Editing a minibinder against a SpoU-type methyltransferase

The target was a tRNA/rRNA methyltransferase SpoU type domain-containing protein from the Bacteroidota/Chlorobiota group.

Target sequence, possibly a single domain of the protein: MVESTNSYELFKDLKTSDIYRSLSRPIIIADDIRTPENLGSIIRLGANIGALKVIFISERGKDFKTFKIAKTASGADKKIPWLFVDDFISARKIIPPDYQLVSIETSSKSKNIFGTKMPEKVCFVIGNEVKGIRTEIINHSYEVLHIPIPGIISSLNVTHALSIALFEWFRQMK

Starting binder: MEKEELVKLYKEAMKKLEKGVKEFTVKIGGKTYRVTIEQYEDEINSIFLRLTDVNGDEDDYINIEFVDSDGELSIIYND

Modelled complex:
Amino acid sequence: MVESTNSYELFKDLKTSDIYRSLSRPIIIADDIRTPENLGSIIRLGANIGALKVIFISERGKDFKTFKIAKTASGADKKIPWLFVDDFISARKIIPPDYQLVSIETSSKSKNIFGTKMPEKVCFVIGNEVKGIRTEIINHSYEVLHIPIPGIISSLNVTHALSIALFEWFRQMK
Amino acid sequence: MEKEELVKLYKEAMKKLEKGVKEFTVKIGGKTYRVTIEQYEDEINSIFLRLTDVNGDEDDYINIEFVDSDGELSIIYND
């Protein structure tokens, strides 16, 4: 029988405050996420990595009920900053100017995430579950990275893609 | 929420933060809100507030961020 433990006990020596004394916290931008479940999961991932904030770009952000987002956030929705903004221009106003946008998207100019050095001050962009990231945002990205998929199914859920991107960044910066 | 109320809330939050206080209450529009200030020690140009109606559901809250960029205050809030 494997004895259970909790993540706090296992990771208590990996203190967020010690890590981010010499690093800058990542920012997450999610463009046009349509389901509360994905919104909550993205917030949870932000809390997992120690993100500075999570920004959802949605013209209809007011239509999402926070209690539905809370269901999948596992308390993270009350522990880290997150907001809806109406458009990319509004998102840029609340991002520090020295942060660089890194879009996680497959495109003709994208690079393999595992072979590309990422900036320390990073703002990750993920996009709509079907449509991906708007061209406007792609065009403002310092870098566009894809996750290489070796299996038969060539697409990842947006939250899985974000998880890989965040922890590849963390691996590079630790 | 009116802009005047938001600016007043910002000023109060700044005063509380200067004293190391990260939670307080305010009355806005006949409701009493518990205000939680979320400020990382490495964040100097913004203040994030979460407002929860003390008589309401804790999963029904308002998020507000104030960002000071070169003396201009941007206010983003989700009600």

All structures and binding outcomes described here were predicted by computation, and none was measured.

Round 1 applied Y40D/N78L to the starting binder, which served as the first template, and the modelled interface deteriorated sharply. Binder Y40, on strand 2, had rested against target R25 and P81, while loop residue N78 had hydrogen-bonded to the backbone of target F84. The variant could not be placed reliably on the target. Losing either the aromatic surface or the amide's hydrogen bond could have been responsible.

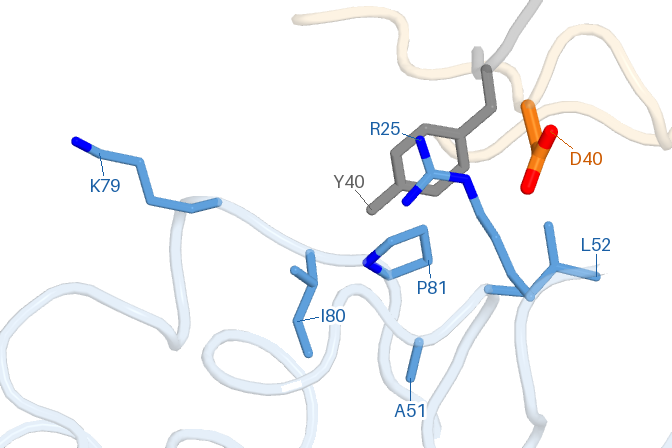
Y40D overlaid on the template's pose near target R25 and P81, with the old side chain gray, the new one orange and target residues blue. Dashes in these pictures mark polar contacts in a single prediction; some don't hold up in repeat predictions, and the text doesn't count them.

Round 2 tried E65I/N78V, which left the design far less likely to bind, by the model. Binder E65, on strand 4, had formed a salt bridge with target K53 and touched L83. Isoleucine cannot pair with a charge, and valine cannot repeat the side-chain hydrogen bond to target F84. Either loss might explain why no dependable pose emerged.

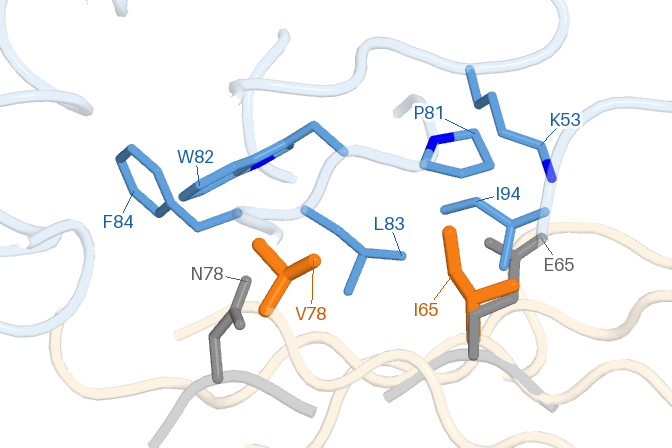
E65I/N78V overlaid on the template's pose, beside target K53, L83 and F84.

With F48Y/E58T in round 3, the modelled interface again deteriorated greatly. Binder F48, on strand 3, had lain against target P81, W82 and L83, and loop residue E58 against target K78. A hydroxyl may be hard to accommodate on that largely nonpolar patch, but the variant's position was uncertain and neither edit was tested alone.

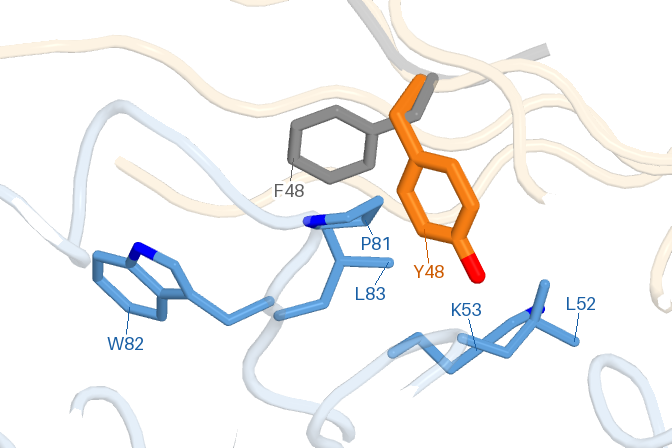
F48Y superimposed on the template's pose, with target P81, W82 and L83.

Round 4 introduced E43D/E65R, and the model judged binding much less likely. Binder loop residue E43 had no consistent partner, whereas E65 had paired with target K53. Putting a positive arginine opposite that lysine seemed the likelier cause, although there was no trustworthy pose to confirm it.

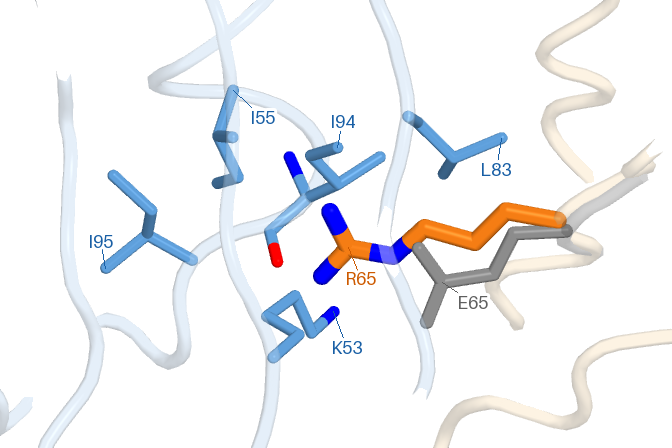
E65R overlaid on the template's pose, near target K53, L83 and I94.

R50W/D59M, in round 5, brought a severe deterioration of the modelled interface. Binder R50, on strand 3, had hydrogen-bonded to the backbone of target D77, K78 and I80. Binder D59 had made a salt bridge with target K78, in a loop joined by backbone hydrogen bonds to target T66 and F67. Two hydrophobic replacements probably disrupted this polar network, and the model found no convincing placement.

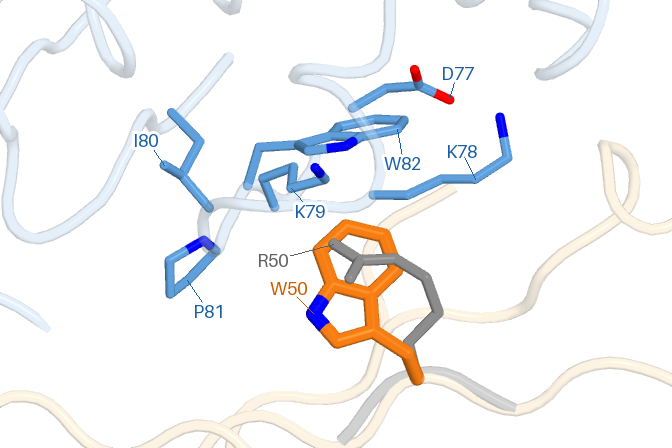
R50W superimposed on the template's pose, with target D77, K78 and I80.

Round 6 tested D42S/R50H, and the design was less likely to bind, by the model. In a binder loop, S42 gained contact with target P96 and E43 with target P97, while binder Y61 added a hydrogen bond to target W82. However, H50 only grazed target D77 and K78. Histidine was apparently too short to reproduce arginine's bonds to the backbone, a loss that may have outweighed the gains.

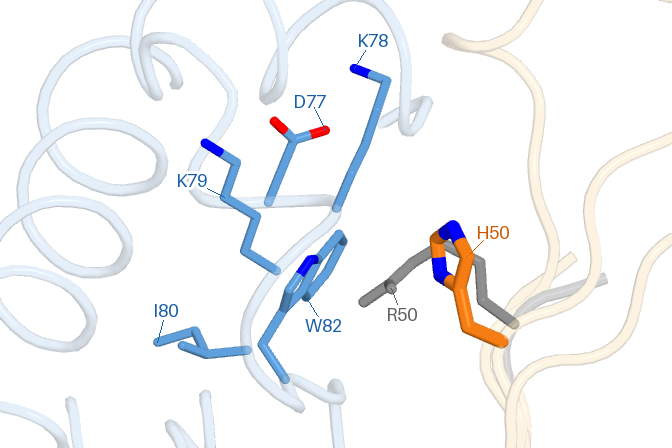
R50H beside target D77, K78 and I80.

In round 7, K22E/E38M improved the modelled interface, and the variant became the template. Binder loop position 22 had no lasting target contact before or after. On strand 2, E38 had merely brushed target residues K78 to P81, whereas M38 settled against target I80. This nonpolar pairing was a plausible source of the gain, though an effect of the charge reversal at 22 could not be excluded.

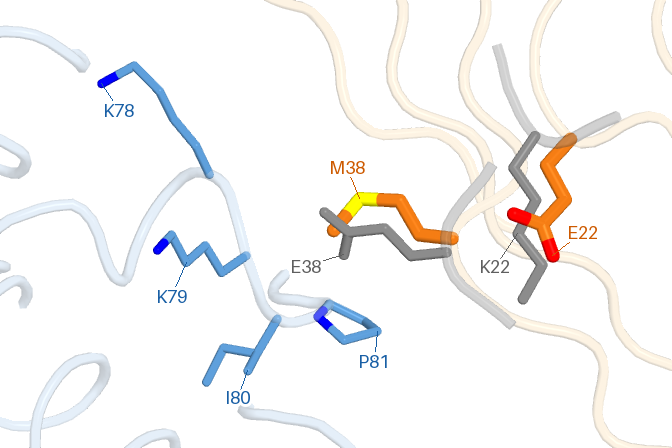
E38M and K22E, shown with target K78, K79, I80 and P81.

Round 8 made I76L/N78Q, which the model found more likely to bind, and both edits were carried forward. On binder strand 5, I76 had touched target L83, while L76 met target V85 and S90. Binder Q78 stayed against target F84 but exchanged the hydrogen bond there for bonds to the backbone of target G61 and F64. Each edit preserved the side chain's chemistry, suggesting that shape or reach made the difference.

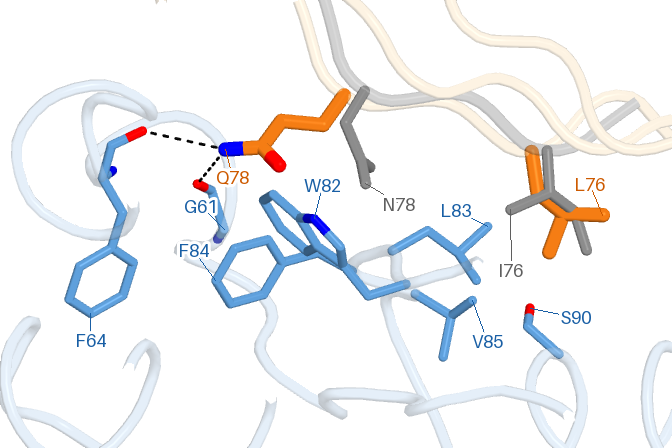
I76L/N78Q among target G61, F64, L83, F84, V85 and S90.

E41L stood alone in round 9, and the modelled interface improved, giving a new template. Binder position 41, on strand 2, lay against target L52 both before and after, so the likely benefit was a hydrophobic partner for that leucine in place of a charged one. Elsewhere, binder L76 gained contact with target I94, and Q78 lost its bond to the target F64 backbone.

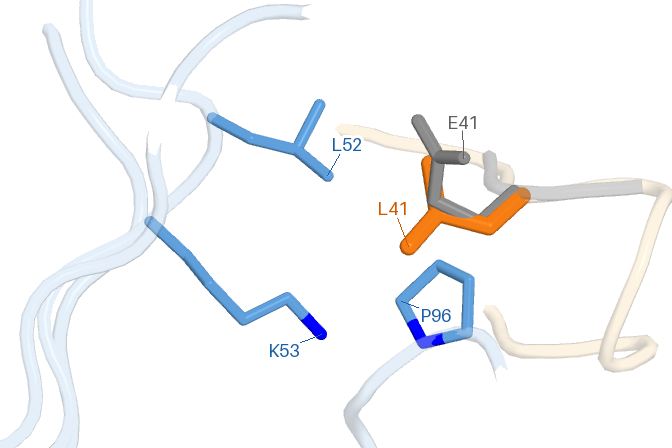
E41L next to target L52, K53 and P96.

Round 10 tried R50Q/S74W, with little change in predicted binding, and the template was kept. Binder R50, by then bonded to the backbone of target K78, gave way to a glutamine bonded to that of D77. On strand 5, W74 leaned on target K93, which serine had scarcely reached. Binder Y61 lost its bond to the target D77 backbone, and L76 lost contact with target V85, so gains and losses may have cancelled.

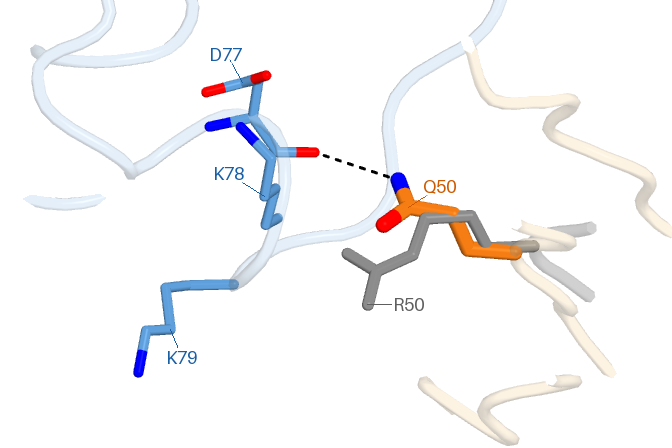
R50Q with target D77, K78 and K79.

After E43M/E65K in round 11, the design was far less likely to bind, by the model. In the template, binder E43 touched target P97 near the like-charged D98, and E65 paired with target K53 while touching I94. No reliable pose was found for the variant. As in round 4, a positive residue facing K53 was the natural suspect, and any relief of repulsion at 43 failed to compensate.

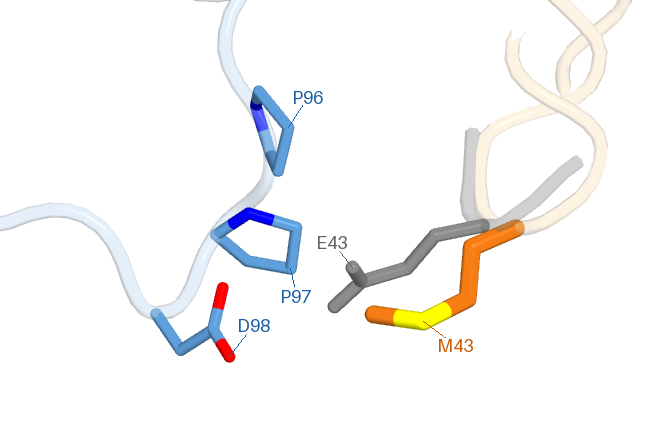
E43M overlaid on the template's pose, near target P96, P97 and D98.

Round 12 combined L41V/Y61R, and the modelled interface deteriorated. The shorter binder V41 hardly reached target L52. Binder loop residue Y61 had nestled among target T66, D77, K78 and W82, hydrogen-bonding to D77. Arginine made a salt bridge with D77 but lost the T66 and W82 contacts and sat near the positive K78. Poorer packing at either site could have accounted for the decline.

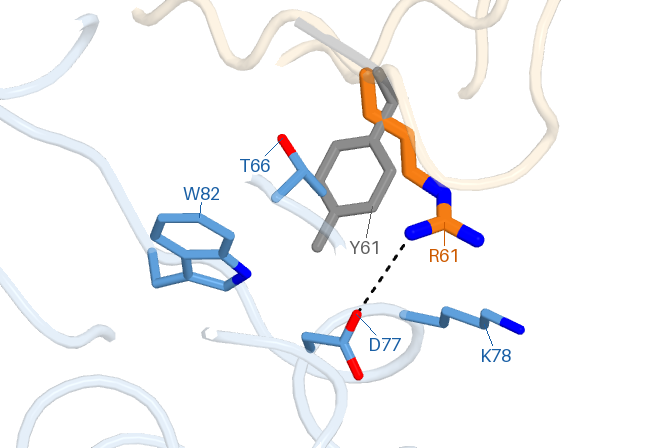
Y61R among target T66, D77, K78 and W82.

N63A/Q78S, in round 13, made binding less likely, by the model. Binder N63, on strand 4, had hydrogen-bonded to the target W82 backbone, which alanine's side chain cannot do. In the current template, binder Q78 bonded to target D86 and the backbone of S58 and K62, and touched G61 and F84. Serine retained only F84. Binder M38 gained target P81, and Y61 lost its packing against target D77. The missing hydrogen bonds probably mattered, though the two sites were not separated.

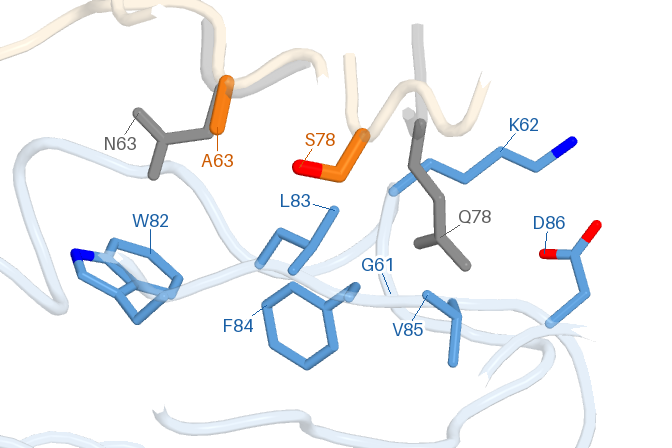
N63A/Q78S with target G61, K62, W82, F84 and D86.

Round 14 brought S74D/Q78K, and the modelled interface held about level, so neither edit was adopted. Binder D74 turned a marginal contact with target K93 into a salt bridge. Binder K78 still touched target F84 but lacked glutamine's hydrogen bonds, and binder I44 lost contact with target P96. The new charge pair may have offset those losses.

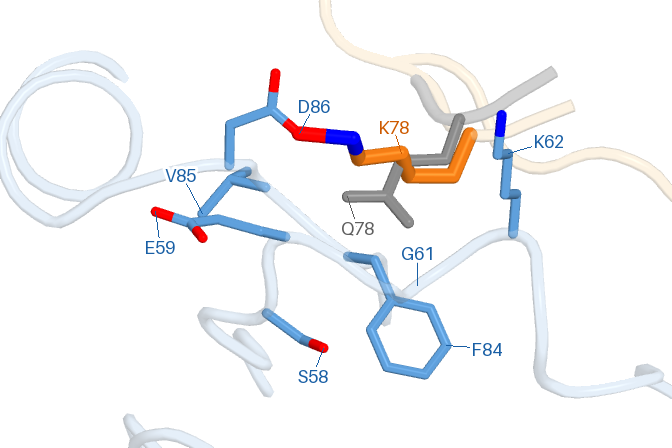
Q78K near target S58, K62, F84 and D86.

With E58Q/L76M in round 15, the design was about as likely to bind, by the model, and the template stayed. Binder position 58 only skimmed target K78 in either form. Binder M76 kept leucine's contacts with target V85, S90 and I94 and added K93, suggesting that this surface accepts either hydrophobic side chain.

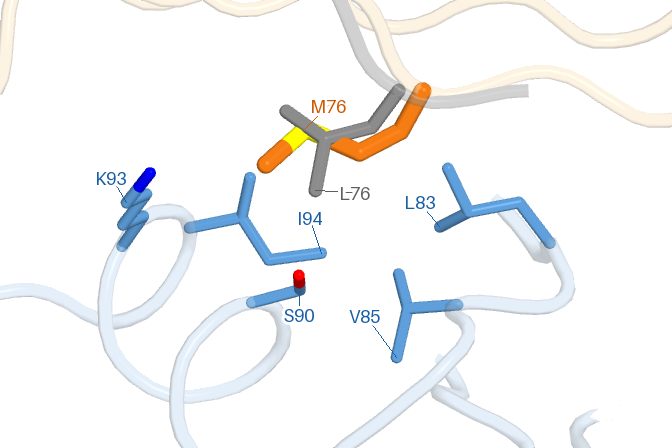
L76M beside target V85, S90, K93 and I94.

Round 16 tested L17V/Q78N, which left predicted binding essentially unchanged and was not retained. Binder position 17, in helix 1, made no persistent target contact either way. N78 touched target F84 and bonded to the G61 backbone in place of glutamine's wider network, and binder L76 lost target I94. The contacts did not explain why this cost so little, and the result cautioned against crediting round 8 to glutamine alone.

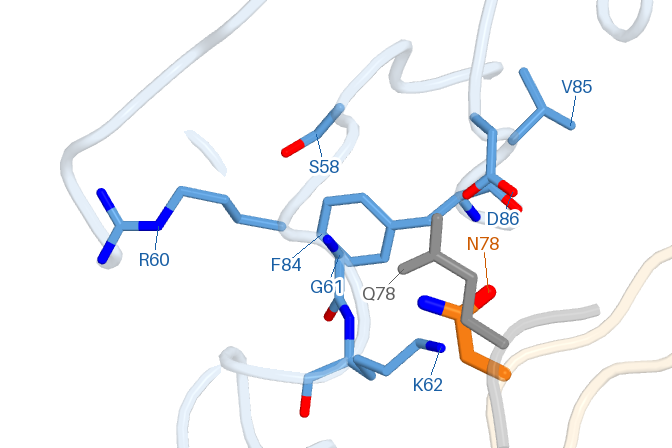
Q78N with target S58, G61, K62, F84 and D86.

The best design was the template from round 9, carrying K22E/E38M/E41L/I76L/N78Q. By the model, it was far more likely to bind than the starting binder, and its interface was predicted with confidence.

Final binder: MEKEELVKLYKEAMKKLEKGVEEFTVKIGGKTYRVTIMQYLDEINSIFLRLTDVNGDEDDYINIEFVDSDGELSILYQD

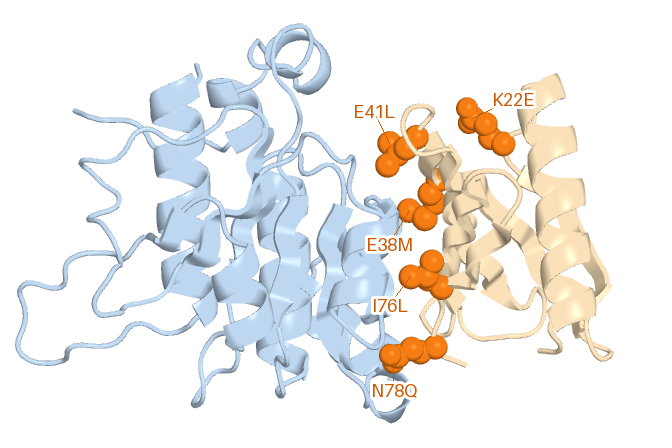
The whole final complex, with the target pale blue, the binder pale orange and the side chains that differ from the start as orange spheres.

The predictions favored hydrophobic side chains against the target's nonpolar patches: binder M38 on target I80, L41 on target L52, F48 on target P81, W82 and L83, and leucine or methionine at 76 on target V85 and I94. Only L41 was supported by an isolated edit, so the other preferences remained inferences from paired changes.

Around that packing, they favored polar groups able to reach the target's backbone and charges. These were arginine, or perhaps glutamine, at binder 50, asparagine at 63 for the target W82 backbone, and either amide at 78 beside target F84, together with binder Y61 against target D77, binder D59 opposite target K78 and binder E65 opposite target K53. Binder positions 58 and 74 appeared more tolerant.

The predictions argued most consistently against replacing binder E65, since every variant that did so fared far worse. They also disfavored variants with a hydrophobic residue at binder 59 or 78, tryptophan or histidine at 50, tyrosine at 48, aspartate at 40, arginine at 61, or a shortened side chain in place of L41 or N63.